A phenylalanine on a loop of the target, PrdX deacylase domain-containing protein 1, marked one side of a binding site built from loops, strands and helices. Nothing here was tested at the bench: all structures and effects on binding were predicted by a model.

The target sequence was: MKKLPCKMAATQGLCNRQGNLLVVIMAESGNHGGREELMAELKRLDIETEIVEHPEVFTVEAMMPHLQDISGVVGKNLFLKDKKKGLWLLTARHNRVVNLAKLAKTVGAPGGLRLADESVLQEKLGVTQGCVTPFALFNDRGKEVKFLLDRDLTDKGHPRVNFHPMTNVATLGMAPDDFLKFVRETGHEPILVNFDALE

The starting design, a 78-residue minibinder, was: SRLKELAKKFEKEYEKNGFGNTLAQAHQLIYQAVNQPSEEALKYLYEDLSKFYPYIKNEKFKEILKEIIEEVKKKIKQ

Computed backbone of the complex, before any changes:
Amino acid sequence: MKKLPCKMAATQGLCNRQGNLLVVIMAESGNHGGREELMAELKRLDIETEIVEHPEVFTVEAMMPHLQDISGVVGKNLFLKDKKKGLWLLTARHNRVVNLAKLAKTVGAPGGLRLADESVLQEKLGVTQGCVTPFALFNDRGKEVKFLLDRDLTDKGHPRVNFHPMTNVATLGMAPDDFLKFVRETGHEPILVNFDALE
Amino acid sequence: SRLKELAKKFEKEYEKNGFGNTLAQAHQLIYQAVNQPSEEALKYLYEDLSKFYPYIKNEKFKEILKEIIEEVKKKIKQ
């Protein structure tokens, strides 16, 4: 397994026996890939990527010096639940304002949409709130998370879409068609949302 | 109300300069609590925003969020 070193999933039980081979695979937290596993999957799919390392930042102003090295559009991500315990990931243009009630009606989410608990986020996708990314869908092996995608990210001719690669101190970009290929390879079909029509 | 005024102030600054998933989630929590208010929405806003707050480094956002947290705390204790 490509799992890691002692950090990602394996830290809990990986190194308490002899060759560690069964510990990583059998540990529940060992089922989640991180940045290294993501990059390996992208390489396996022959997807060209660009990565920019940066500090954790919270404003466009603080990010501006790093944007010179990022081509394309940057997204933001919300991990959501509906009233019937359905799970949803929304990836949208970073400056998109989202009305969850209208979104829920549009996509048929029973009883509305709310932010899901961080414990569910970590369990299903293997990331913390600051690191939510559509790339984490490769950890949803049960295909329980429905993926909502702001069509502005893929339909406006942007040369690249950019998201955190399982860590918020880097930004990973790829062509929109390659992003869609990756998402489909995880077993998730994007539900495209036209937010301009919701306004 | 004071919470609605603070939410408008946050929204204006967020649209102008907001970046990153932590602030996006804070923005969504605030939006929900104001536009679809409930005791549950206020509780989640207080709990989750309080967890996010120490990680937010920008002074403008920090000042607005601090006031929001304090205002929501008052409403929950009613």

Binder K57 lay against that phenylalanine, target F58, while binder N17 and F19 held the stretch around it. The binder's second helix crossed target K76, N77 and L78, and its third helix reached target R114 and Q129. Each step was compared with the baseline, the best design up to that point.

When we introduced F19M, what we saw was steady predicted binding. Methionine in this binder loop still met target T59, V60 and M63, but lost the ring's contacts with V57 and V74. A flexible hydrophobic chain apparently covered enough of the patch, but with no gain, the baseline kept F19.

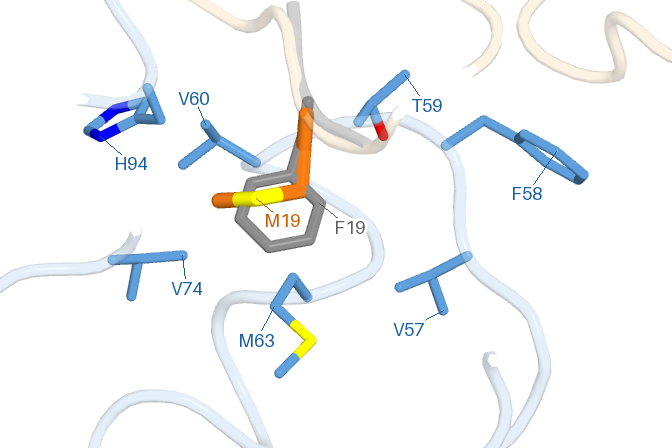
F19M is shown with the old side chain in gray, the new one in orange, and target residues including V57, V60, M63 and V74 in blue. Throughout, dashed lines are the polar contacts of just the one model drawn; the description keeps to bonds found in a majority of the models.

Under L29F, in the second helix, the computed affinity hardly moved. The ring kept target L115 and reached L100, but binder Q25 shifted from target L115 to L78, and binder H27 and Y31 lost packing contacts. The extra bulk seemed to trade one contact for another, and the swap was dropped.

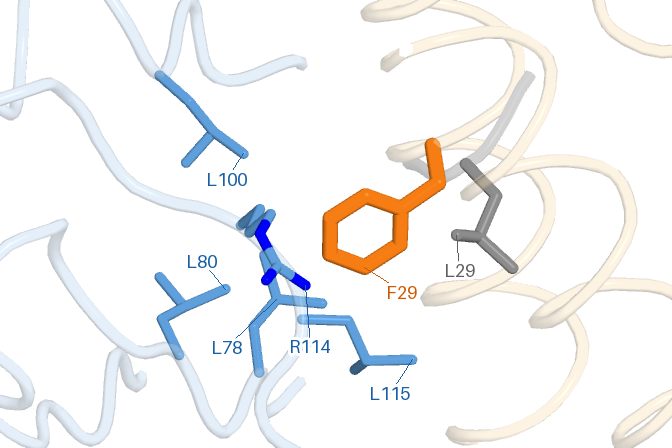
L29F is shown beside target L78, L100 and L115.

It seemed that Q25E, in the same helix, left predicted affinity about where it was. Glutamate gave up target L115 but still hydrogen-bonded to Q129 and now rested against it. Acid and amide can both accept a hydrogen bond, which may explain the tie. Q25 stayed.

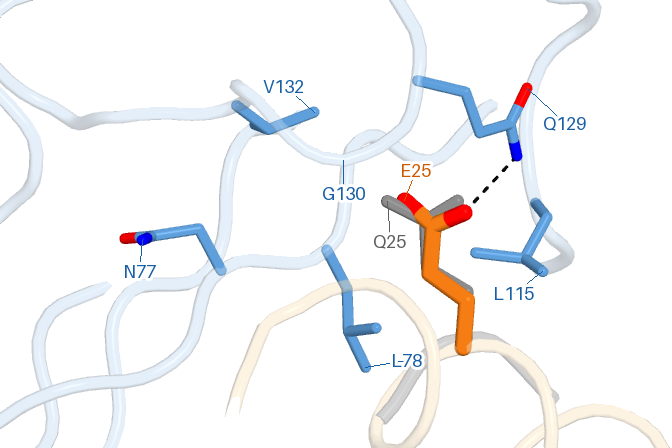
Q25E appears with target L115 and Q129.

When we introduced F52T, in the third helix, the model gave looser binding. The phenylalanine had lain against target Q129, whereas the threonine variant could not be placed reliably on the target. A short, polar, branched side chain probably covered too little surface and suited the helix less well. The baseline kept F52.

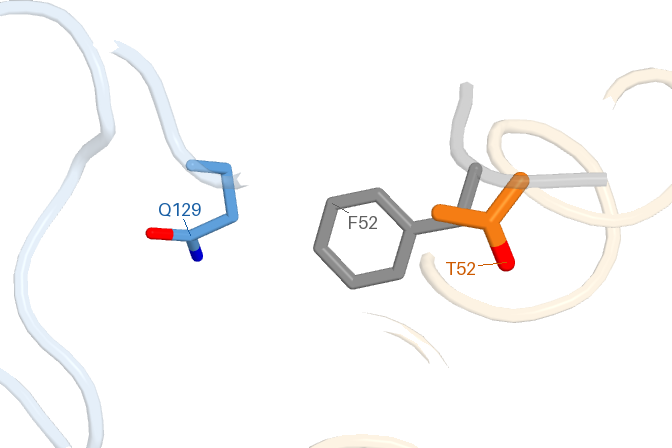
F52T is drawn next to target Q129.

Under K51R, one position earlier, the predicted affinity moved upward. Lysine had found no lasting partner, but arginine formed a salt bridge with target E118. Since both are positive, the gain plausibly came from arginine's longer reach and its broad guanidinium group, which pairs well with a carboxylate. This design became the baseline.

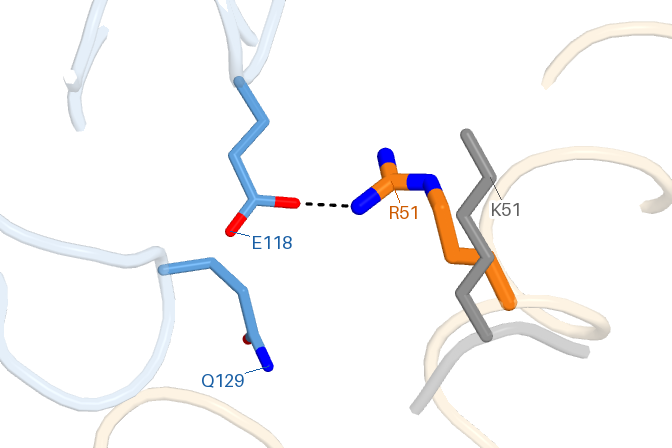
K51R is shown with target E118 and Q129.

The loop swap N58D appeared to leave modelled affinity higher. Both the old and new side chains sat against target T59, so the contacts did not explain why a negative charge helped. D58 was carried forward alongside R51.

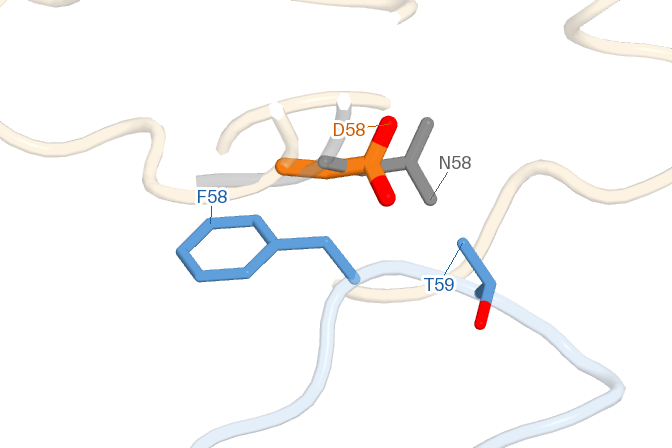
N58D appears beside target F58 and T59.

On introducing F52W, we saw predicted binding hold steady. In this baseline the phenylalanine touched target L115 as well as Q129, and tryptophan kept only Q129. Elsewhere, binder N21 gained a hydrogen bond to the backbone of target G130, and binder F19 lost target H94. A larger ring seemed tolerable where threonine had not been, but it was not adopted.

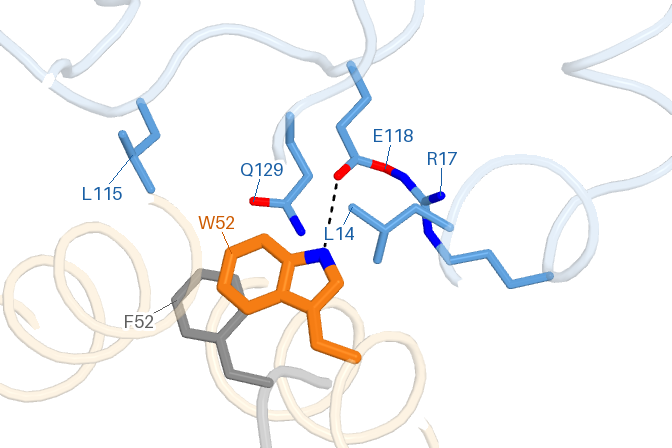
F52W is drawn with target L115, E118 and Q129.

Under Q28M, in the second helix, the computed affinity stayed about level. Glutamine had touched target L78 and L100 while hydrogen-bonding to the backbone of V98. Methionine kept both leucines and added target L115, but lost the bond. The hydrophobic gain perhaps offset the polar loss, and Q28 remained.

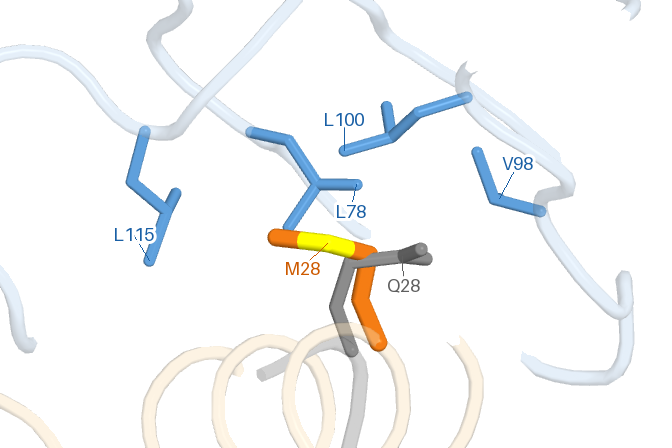
Q28M is shown among target L78, V98, L100 and L115.

It seemed that Y44F, in the third helix, left expected affinity much as it was. Tyrosine had leaned on target R114 and hydrogen-bonded to it; without the hydroxyl, the ring only grazed target D117. That bond was apparently worth little, as is common for exposed ones that compete with water. The baseline kept Y44.

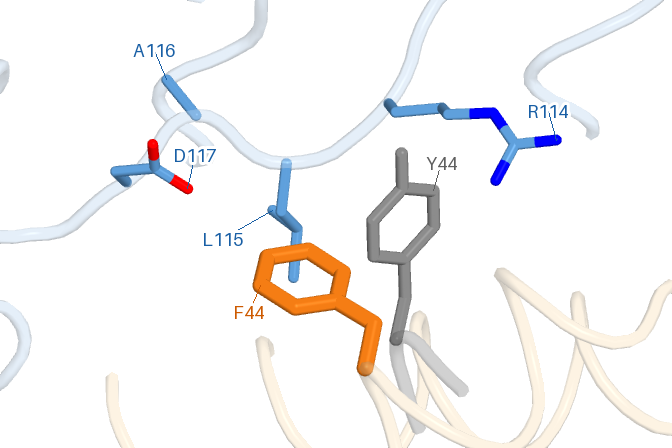
Y44F appears near target R114 and D117.

When we introduced N21E, early in the second helix, what we saw was tighter predicted binding. Asparagine had touched target N77 and bonded to its backbone. Glutamate preserved both contacts, added a hydrogen bond to the N77 side chain and reached target K76 and G130. Its extra length probably fitted this polar spot better, and the nearby lysine may have favored its charge. E21 joined the baseline.

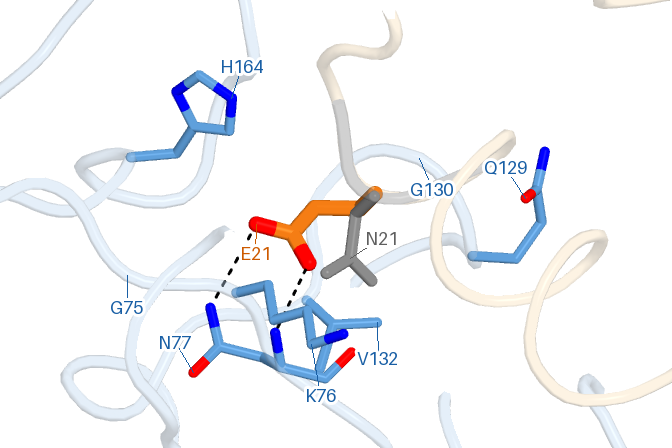
N21E is drawn with target K76, N77 and G130.

Under Q25E, Q36E and L45Y together, the predicted affinity moved sharply downward. Binder residue 25 kept target L115 but lost its hydrogen bonds to Q129, and binder T22 also let go of that glutamine. Binder loop residue 36 lost its faint contact with target N99 and A101, while third-helix residue 45 had no stable target partner in either form. The release of Q129 was a plausible cause, but Q25E alone had been neutral on an earlier baseline, so no single swap could be blamed. All were discarded.

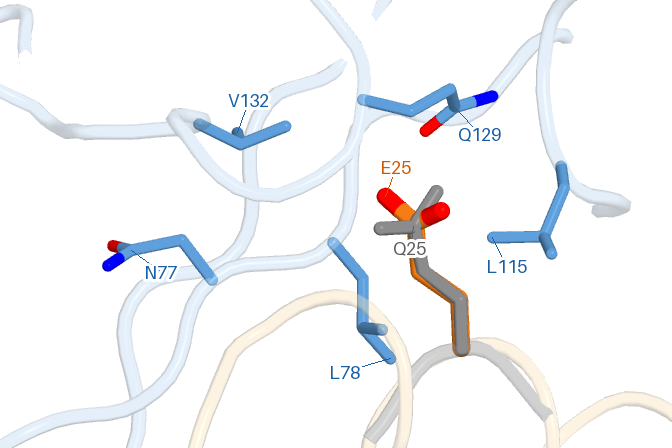
Q25E is shown with target N77, L115 and Q129.

The combination of Y14Q, F19H and Y55R appeared to leave modelled affinity far lower. Binder F19 had nestled among target V57 to V60, M63 and V74, while the tyrosines, in the first and third helices, only brushed the target. The variant had no dependable bound structure. A more polar histidine may have suited the hydrophobic patch poorly, though its effect could not be separated from the others. The baseline stood.

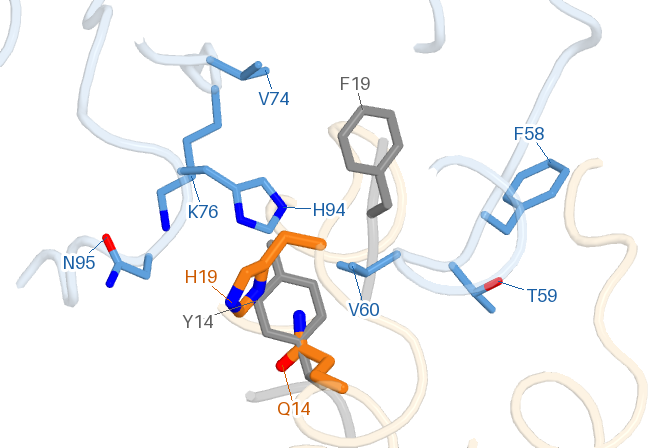
F19H and Y14Q are laid onto the earlier design's pose, near target F58, V60, K76 and H94.

When we introduced E21Y, the computed binding became much looser. Tyrosine touched target N77, L78, Q129 and V132 and bonded to the backbone of F79, but gave up the hydrogen bonds to N77. Binder F19 and L23 lost contacts with target F58, as did binder T22 with target Q129. The ring probably displaced its neighbors at a spot better suited to a slim polar chain. E21 was retained.

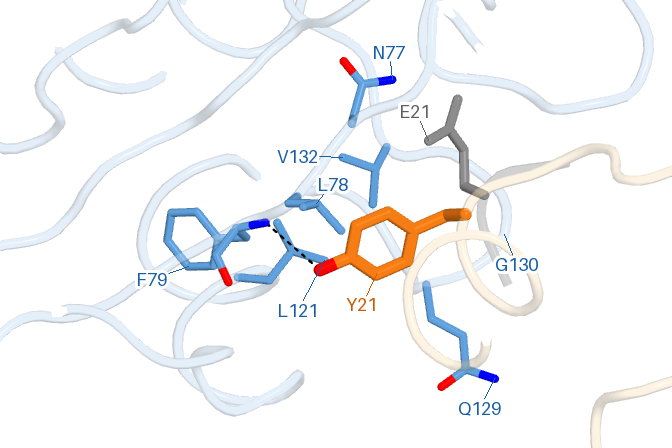
E21Y appears among target N77, L78, F79 and V132.

Under E40L, I56L and K57L, the predicted affinity fell steeply. Binder residue 40, in the third helix, lost a marginal contact with target K83. In the binder loop, L56 still met target F58, but L57 only skimmed it. Binder T22 lost its hold on target Q129, although binder R51 gained a hydrogen bond there. These shifts did not clearly account for so large a fall, and none of the swaps was kept.

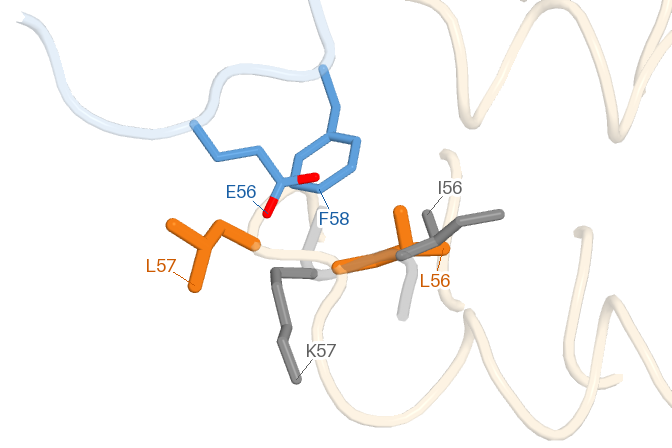
I56L and K57L are drawn beside target E56 and F58.

It seemed that Q36E, E47K and F52L together left predicted affinity higher. Binder E36 settled against target A101, which glutamine had scarcely reached; binder L52 kept the contact with target Q129; and residue 47 of the third helix still had no regular partner. Binder Q32 gained a hydrogen bond to the backbone of target L100, and binder Y55 closed on target Q129. The credit belonged to the group, and all three entered the baseline.

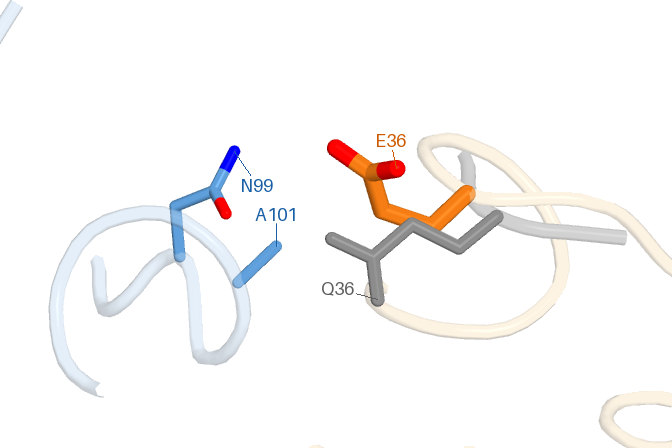
Q36E is shown with target N99 and A101.

On introducing L23M, in the second helix, we saw essentially unchanged predicted binding. Methionine lay against target F58 as leucine had, suggesting that either hydrophobic chain served. Binder F19 regained target V74 while binder Y55 lost target Q129, and L23 stayed.

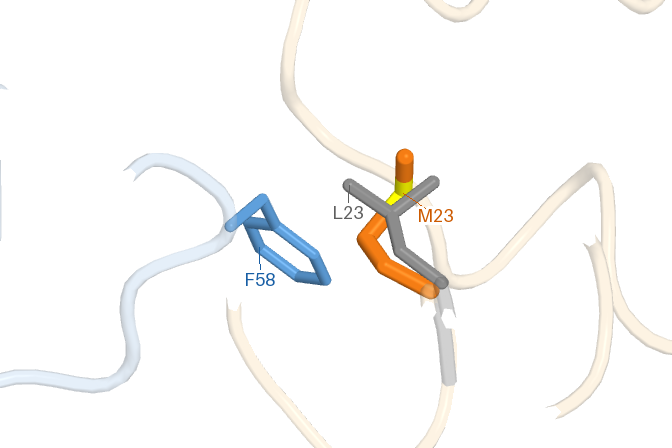
L23M appears next to target F58.

The best design overall carried N21E, Q36E, E47K, K51R, F52L and N58D, and was predicted to bind far better than the start, with a confidently modelled interface. Its sequence was: SRLKELAKKFEKEYEKNGFGETLAQAHQLIYQAVNEPSEEALKYLYKDLSRLYPYIKDEKFKEILKEIIEEVKKKIKQ

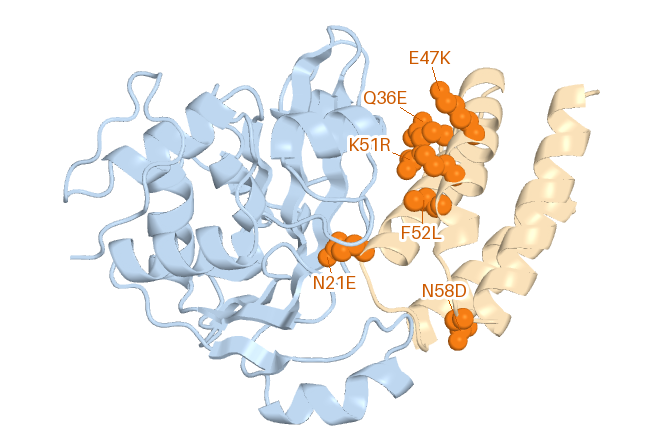
The final complex is shown with the target in pale blue, the binder in pale orange and the changed side chains as orange spheres.

The predictions favored a binder that held the target's V57 to M63 stretch with hydrogen bonds from N17 and hydrophobic side chains at positions 19 and 23, where methionine also served. At the center, they favored glutamate at binder position 21, bonded to target N77. The best design also kept polar T22 and Q25 on target Q129, with Q28, L29 and Q32 covering target L78, L100 and L115. Further out, the model preferred arginine at binder position 51 for target E118, aspartate at 58 beside target T59, and a sizeable hydrophobic residue at 52, whether leucine or aromatic.

The swaps to avoid, on these predictions, were tyrosine at 21 and threonine at 52. Combined steps cast less certain doubt on histidine at 19 and on changes that loosened the second helix from target Q129. Extra hydrophobic contact at binder positions 28 and 29 brought no computed benefit when other contacts were lost in exchange.